User: The target is ribose 5-phosphate isomerase B: MASKIIAIACDHGGFGLKSTLVEELKKQGFDILDLGCNTTDSVDYPDYAYKLAQAIKDGQAERGIVVCGSGIGISIAVNRFPEVRCALIHDALGARMCREHNDANVIAFGDRMIGVATALDAMNVFLNTEFEGGRHARRVEKLSNPPV

The starting minibinder is: SERERRERLVREAKRILRERGRAYIARQVRDPEDARQAWLVLLNLVVDFSVINNRGSSVDAFLRFLEREVERVENPRVREALRRLVELEARVLR

Here is the predicted structure of the unmutated complex.
């Protein structure tokens, strides 16, 4: 499938879920580029989003996971980078669709929005689902080259 | 332009350091856990530099950043491995 390195980042609101995902990824044999945060003290989610987006941009990791309280803000932040295609997902179907149709290389979870079992299921689907290519490739290329 | 050239050189230096660093760590760090930590620490430092210096940076600034930050690594075996790697690559990349 993809490389064994997974980038992961969160703000303080996503720290609990991130910690659980990291434990599961380690059990599955992944190397985790954990870009923080590693505190429950209030931090600014864009700082951590930008670390993850940079790692994707530089080819240090092919795929990433971002977590905040709702998943919304951190997903907006990583998507400022054209190299990132982040999907905010809520279940395994979203994880499958974002991979098959959108070639998403990053997924976002909201720690307050998704249950742990559902997040783990969605993460596994994200990691094991291939992009379909074909007509979707043309559309994905447009995402990378916005007119401005 | 000169800025574009500097940025390209920095990108290339980062790529070379990651590739050669991975090989160096695999050869020189005997303990598998220390080797994994050294590799992931190196990647983290490259990300940190890239975020702080997203424009207008240079290879020399990158190497000085690495030389400084390696000394802050708590695990002495990882710190020594990365120190030696950065010293080696600085002679090649400068």
């Amino acid at each position: 499938m993809a490389s064994k390195i997974i980038a992961i980042a969160c703000d303080h609101g996503g720290f609990g879920l991130k910690s659980t995902l990291v434990e599961e990824l380690k059990k599955q044999g992944f190397d985790i580029l954990d870009l923080g945060c590693n505190t429950t003290d209030s931090v600014d989610y864009p700082d951590y989003a930008y670390k993850l987006a940079q790692a994707i941009k530089d080819g240090q990791a092919e795929r990433g996971i971002v977590v905040c309280g709702s998943g919304i803000g951190i997903s907006i932040a990583v998507n400022r980078f054209p190299e990132v295609r982040c999907a905010l997902i809520h279940d395994a179907l979203g994880a499958r669709m974002c991979r098959e149709h959108n070639d998403a290389n990053v997924i976002a979870f909201g720690d307050r929005m998704i249950g742990v079992a559902t997040a783990l299921d969605a993460m596994n689907v994200f990691l094991n689902t291939e992009f379909e290519g074909g007509r979707h490739a043309r559309r994905v290329e447009k995402l990378s080259n916005p007119p401005v | 332009s000169e800025r574009e050239r500097r940025e390209r050189l920095v990108r290339e230096a980062k790529r070379i350091l990651r590739e050669r660093g991975r090989a160096y760590i695999a050869r020189q760090v005997r303990d598998p856990e220390d080797a994994r930590q050294a590799w992931l620490v190196l990647l983290n430092l490259v990300v940190d530099f890239s975020v702080i210096n997203n424009r207008g940076s240079s290879v020399d600034a990158f190497l000085r950043f690495l030389e400084r930050e390696v000394e802050r690594v708590e695990n002495p075996r990882v710190r020594e491995a990365l120190r030696r790697l950065v010293e080696l690559e600085a002679r090649v990349l400068r």

All structures and binding effects here are computed predictions, not laboratory measurements.

In the first round, what do the binder replacements L40→A and L43→A do?

Advisor: The variant is predicted to bind worse. On binder helix 2, L40 rests against target I32, and L43 against target L33 and Q60. A40 has no lasting contact and A43 only grazes its partners. New polar contacts from binder R22 and N44 apparently cannot make up for the lost hydrophobic packing.

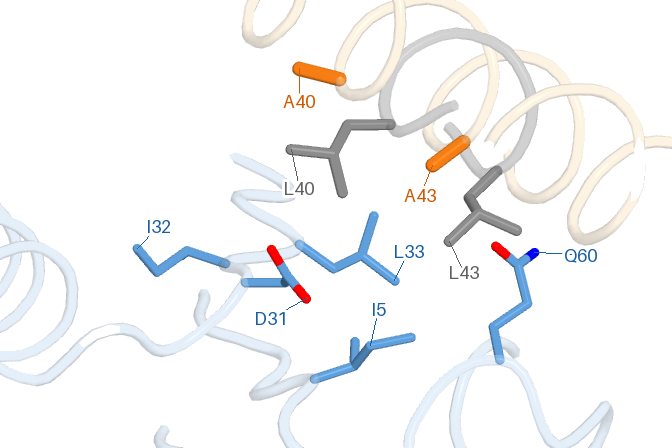
L40→A and L43→A are shown with old side chains in gray, new ones in orange, and target I5, D31, I32, L33 and Q60 in blue. In every panel, a dashed line is a polar contact in that particular model; the description keeps to bonds found in a majority of the models.

User: What about N44→F and V46→Y on the starting design?

Advisor: The predicted effect is strongly negative. These helix 2 residues originally skim the target, N44 near L33, D34 and L35, and V46 near Q60. Aromatic rings may be too bulky there, but the variant cannot be placed reliably enough to tell.

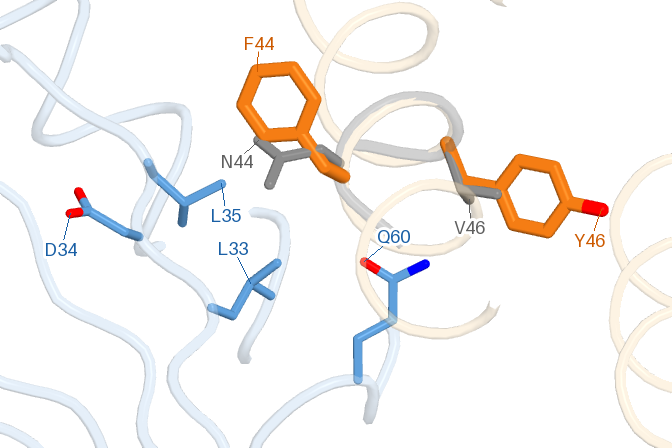
N44→F and V46→Y appear with target L33, D34, L35 and Q60.

User: And W39→D with V47→W?

Advisor: This is expected to be a much weaker binder. Binder V47 nestles among target L35, K51 and A55, while W39 brushes target I5. The variant has no dependable bound arrangement. Tryptophan may overfill the valine's site, and aspartate may be a poor neighbor for isoleucine.

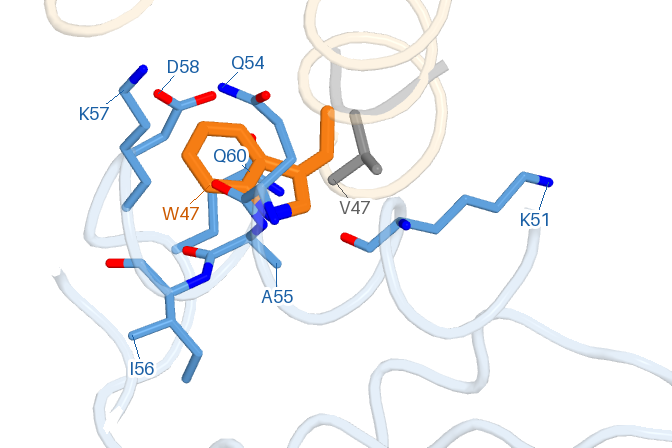
V47→W is overlaid on the earlier design's pose, with target K51, Q54, A55, I56, K57, D58 and Q60.

User: How do L9→E and W39→F fare?

Advisor: The pair is predicted to bind better, making this the best design so far. Position 9 on helix 1 has no stable target contact either way, and F39 grazes target I5 as tryptophan does. Binder N44 gains a hydrogen bond to the backbone of target D34, while L43 loses its backbone hydrogen bond to target Q60. These shifts do not clearly explain the gain.

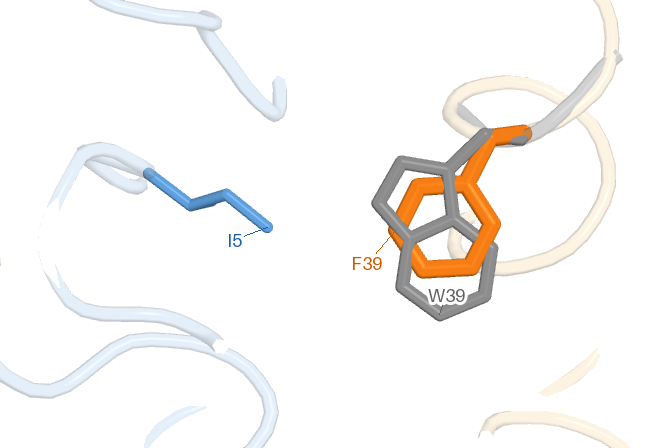
W39→F is shown beside target I5.

User: With those carried forward, what does R36→Y do?

Advisor: It is predicted to destabilize the complex greatly. R36 on helix 2 forms a salt bridge with target D31, whereas uncharged tyrosine lies against target K26. Binder K14 and R22 gain salt bridges, but L40, L43 and V47 each lose a packing partner. The arginine's charge pairing probably helps hold the helix in register.

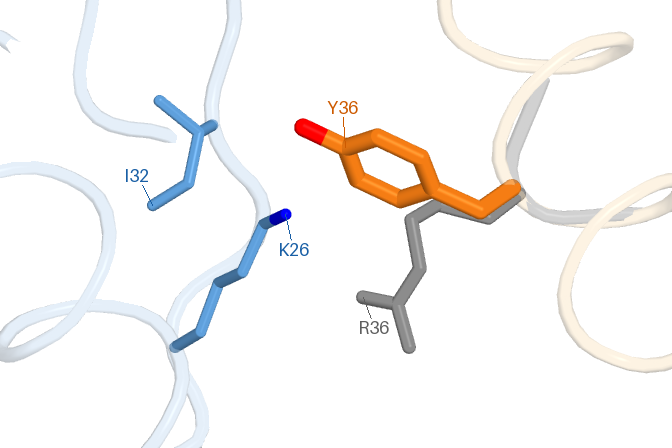
R36→Y is shown with the old binder overlaid on the new pose, near target K26 and I32.

User: What happens with R22→E and D48→S?

Advisor: The design is predicted to bind far worse. On helix 2, the salt bridge from D48 to target K51 becomes a hydrogen bond from neutral serine. Position 22 on helix 1 only skims the target's N-terminal region, before and after. Losing the charge pair is a plausible cause, though the charge reversal at 22 may contribute.

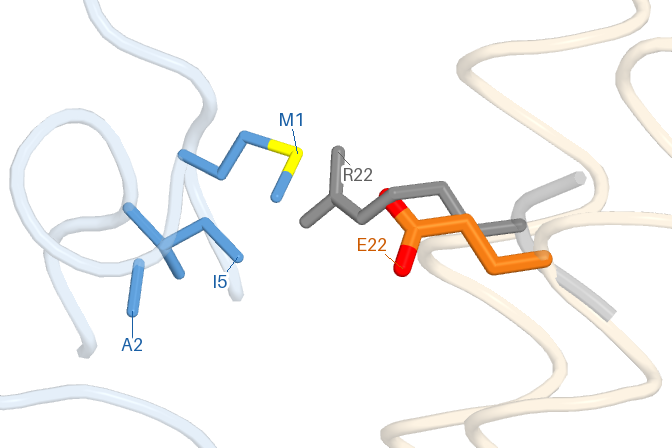
R22→E appears with target M1, A2 and I5.

User: And R22→D with L40→M?

Advisor: A much weaker binder is expected. Where L40 meets target I32, the longer methionine also reaches target I5 and L33, and D22 just brushes target M1. The wider packing does not explain the loss. This round and the previous one both put an acid at 22, which might be unfavorable near target D31, but neither isolates it.

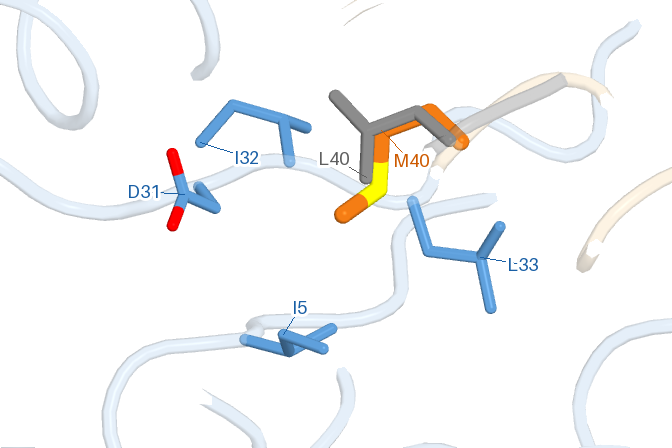
L40→M is shown among target I5, D31, I32 and L33.

User: What do N44→I and D48→F give?

Advisor: Their predicted effect is large and negative. Binder N44 hydrogen-bonds to the backbone of target D34, and D48 pairs with target K51. Hydrophobic side chains can do neither, which may be why no trustworthy complex emerges.

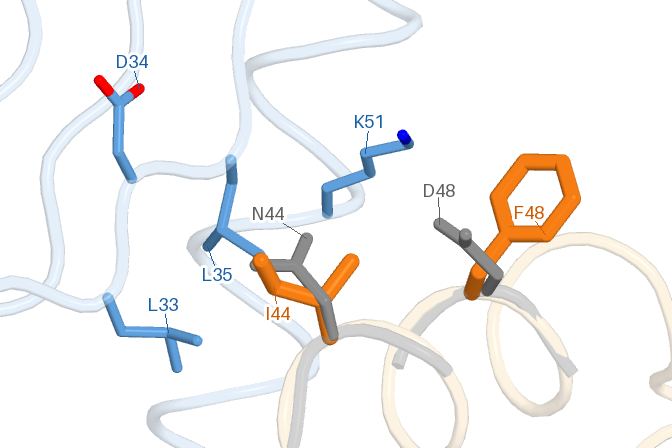
N44→I and D48→F are overlaid on the earlier design's pose, with target L33, D34, L35 and K51.

User: How about V47→W with D48→I?

Advisor: These are predicted to destabilize the complex severely, and the binder's placement becomes uncertain. Isoleucine removes the charge facing target K51, and tryptophan replaces the compact valine against target L35, K51 and A55. Both rounds with W47 fit the idea of a cramped site, although each includes another replacement.

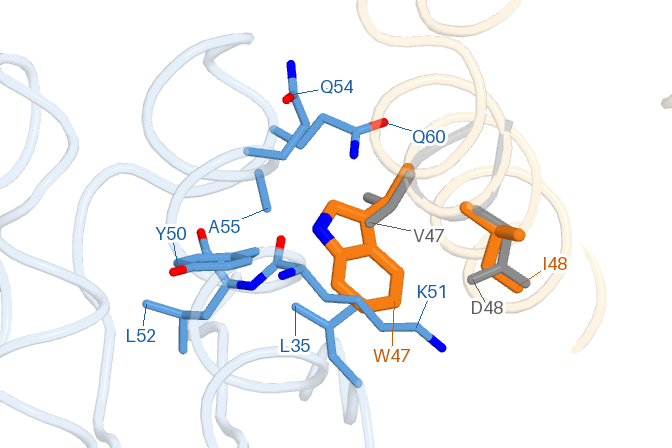
V47→W and D48→I are overlaid on the earlier design's pose, with target L35, Y50, K51, L52, Q54, A55 and Q60.

User: What does F62→L do by itself?

Advisor: It is expected to make a stronger binder, and it joins the best design so far. Neither residue at this helix 3 position keeps contact with the target. Elsewhere, binder K14 gains packing and a salt bridge with target D58, R18 gains a hydrogen bond to target Q60, and L43 stops packing against that glutamine. Leucine may act indirectly, by adjusting how the binder's helices sit together.

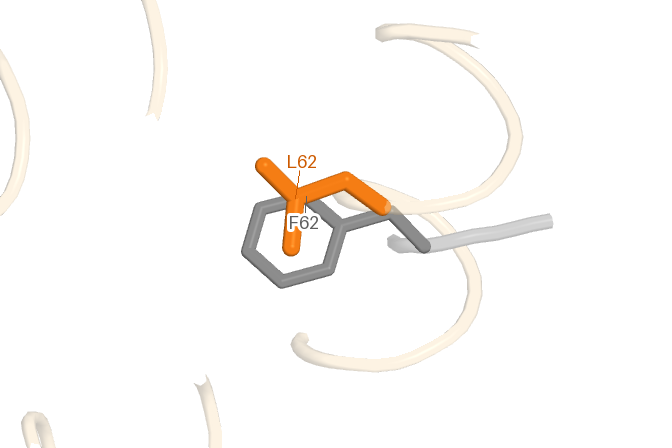
F62→L is shown with no target residue close enough to draw.

User: From there, what about I16→E and L43→I?

Advisor: The variant is predicted to bind much worse. I43 keeps the leucine's contact with target L33 and adds Q60, while position 16 on helix 1 stays off the target. However, binder R18 loses its hydrogen bond to the backbone of target D58, and V47 trades target K51 for Q60. Branching near the backbone at 43, or a charge at 16, could disturb the helices.

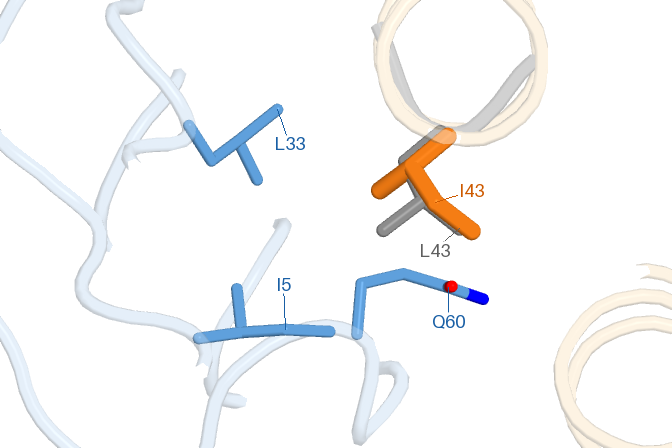
L43→I appears with target I5, L33 and Q60.

User: And R18→F alone?

Advisor: Predicted binding is about the same, so R18 stays. From helix 1, the arginine hydrogen-bonds to target Q60 and the backbone of D58 and G59; phenylalanine simply leans on Q60. Binder L43 regains contact with target Q60, while K14, S50 and V51 lose some of their interactions. The new packing may offset the losses.

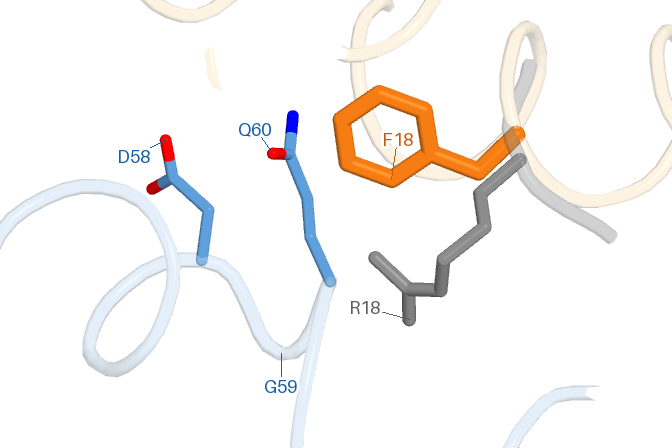
R18→F is shown with target D58, G59 and Q60.

User: What comes of F39→A with L43→Q?

Advisor: The predicted effect is sharply negative. In the best design so far, F39 lies against target I5 and L43 against target L33. Shrinking one and making the other polar probably leaves this hydrophobic patch poorly covered, though there is no reliable model of the new contacts.

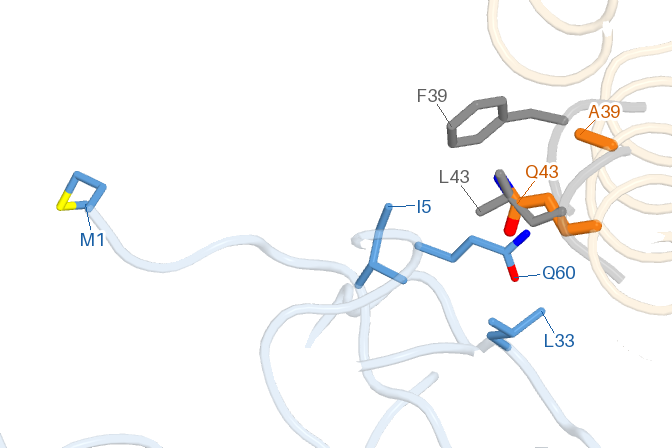
F39→A and L43→Q appear with target M1, I5, L33 and Q60.

User: How do R36→H and S50→N compare?

Advisor: They are expected to give a far weaker binder, with no well-defined placement. Histidine is shorter than arginine and mostly neutral, so it is unlikely to preserve the salt bridge to target D31. On helix 2, S50 touches target Q54 and hydrogen-bonds to D58, a fit the larger asparagine may upset.

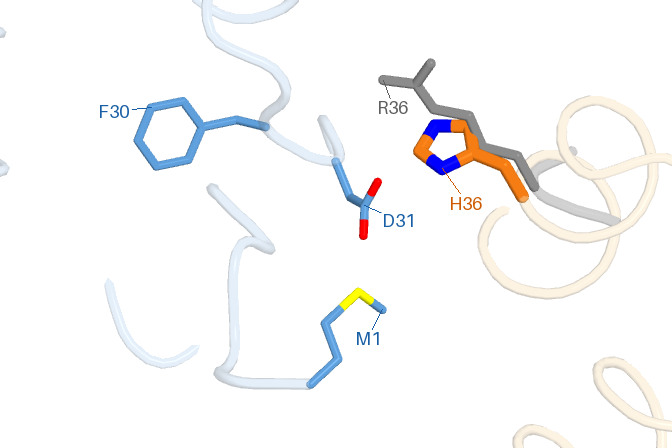
R36→H is shown near target M1, F30 and D31.

User: What about K14→L and R22→K?

Advisor: Together they are predicted to stabilize the complex, and both are carried forward. Before, K14 forms a salt bridge with target D58 and R22 engages target M1; neither new helix 1 residue holds a target contact. Binder N54 gains a hydrogen bond to target Q54, but R18, F39 and L43 lose interactions. The contacts alone do not account for the improvement.

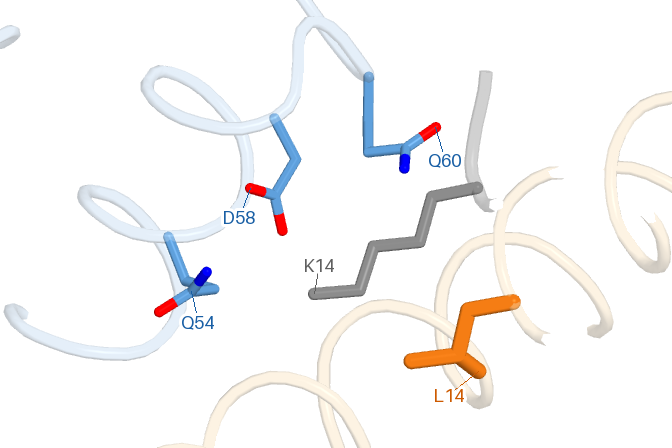
K14→L appears with target Q54, D58 and Q60.

User: On that design, what do R18→F and K22→R do?

Advisor: The result is predicted to bind far worse. Phenylalanine cannot make the arginine's hydrogen bond to target Q60, K22 has no regular contact to lose, and the new binding geometry is unresolved. This variant differs from the earlier, tolerated R18→F design only in having L14 instead of K14, which suggests that R18 matters more once that lysine is gone.

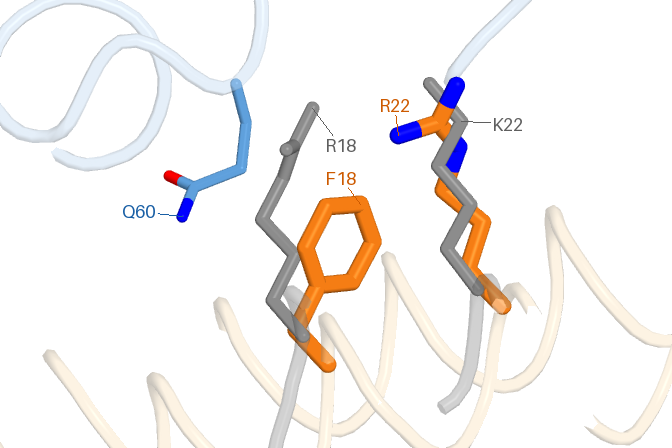
R18→F and K22→R are shown with target Q60.

User: And I16→E with R18→F?

Advisor: The predicted effect is negative. F18 replaces the hydrogen bond to target Q60 with packing, and position 16 still has no persistent target contact. Binder F39 and L43 regain packing, so the contacts give no clear explanation. The cost may come from the missing hydrogen bond or from the glutamate's effect on the binder's fold.

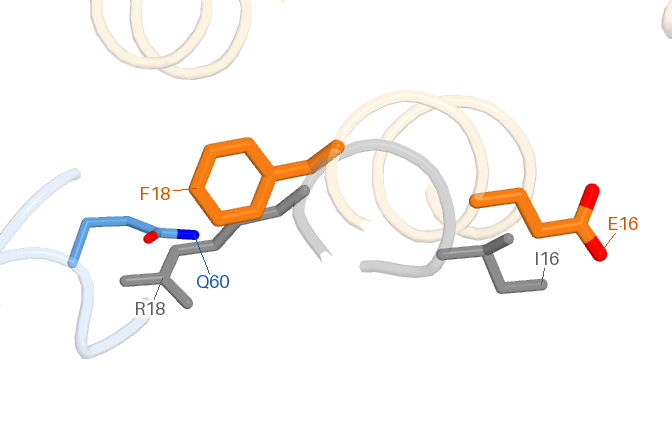
I16→E and R18→F appear with target Q60.

User: What happens with R18→F and L43→I?

Advisor: This is expected to be a much weaker binder. F18 again rests on target Q60 without the hydrogen bond. I43 presses against target L33 and Q60, which leucine only grazes, and binder V47 adds contact with target Q54. The extra packing does not explain the drop, but both rounds with I43 hint that its shape suits this helix less well.

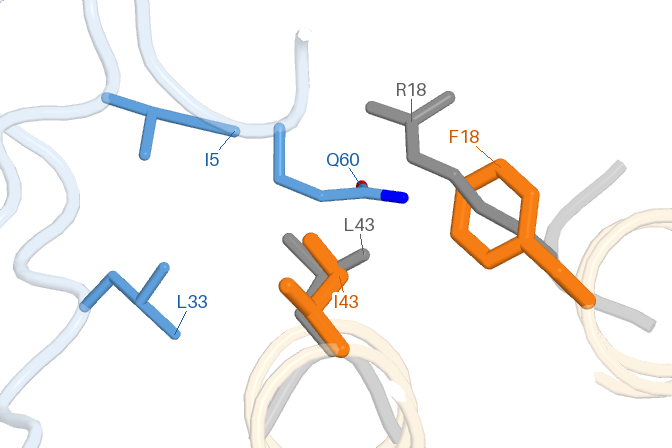
R18→F and L43→I are shown with target I5, L33 and Q60.

User: Which design is best overall, and what does this target want from a binder?

Advisor: The best design carries L9→E, K14→L, R22→K, W39→F and F62→L: SERERREREVREALRILRERGKAYIARQVRDPEDARQAFLVLLNLVVDFSVINNRGSSVDALLRFLEREVERVENPRVREALRRLVELEARVLR

It is predicted to bind far better than the start, with a confidently modelled interface.

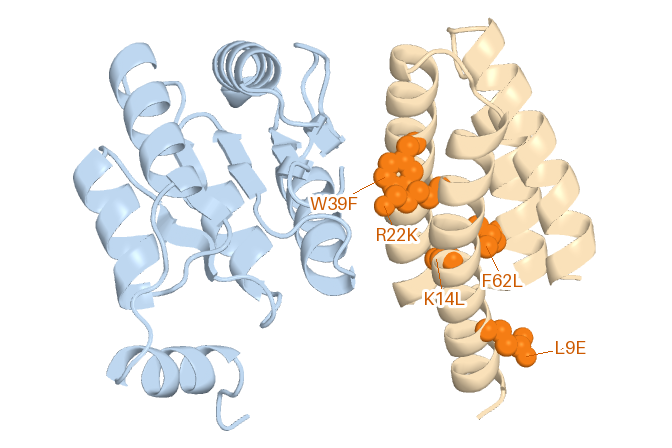
The whole final complex shows the target in pale blue, the binder in pale orange, and side chains that differ from the start as orange spheres.

The predictions favor an interface carried by binder helix 2, with a hydrophobic middle and well-placed charges. Positive R36 pairs with target D31 and hydrogen-bonds to the backbone of target F30, while negative D48 pairs with target K51. Aliphatic side chains supply packing: L40 against target D31, compact V47 against target L35, K51 and A55, and V51 against target K51 and Q54. Polar residues complete the fit, with N44 at the backbone of target D34, S50 and N54 at target Q54, and R18 reaching from helix 1 to target Q60. F39 and L43 are worth keeping despite their light final contacts.

The clearest thing to avoid is losing the arginine at 36. Paired replacements, where blame is less certain, also argue against acids at 16 or 22, aromatics at 44, 46 or 47, a neutral residue at 48, trimming L40, altering L43, and removing R18 once K14 is gone. The predicted gains come from replacements at the edge of the interface or away from it, with the central residues left intact.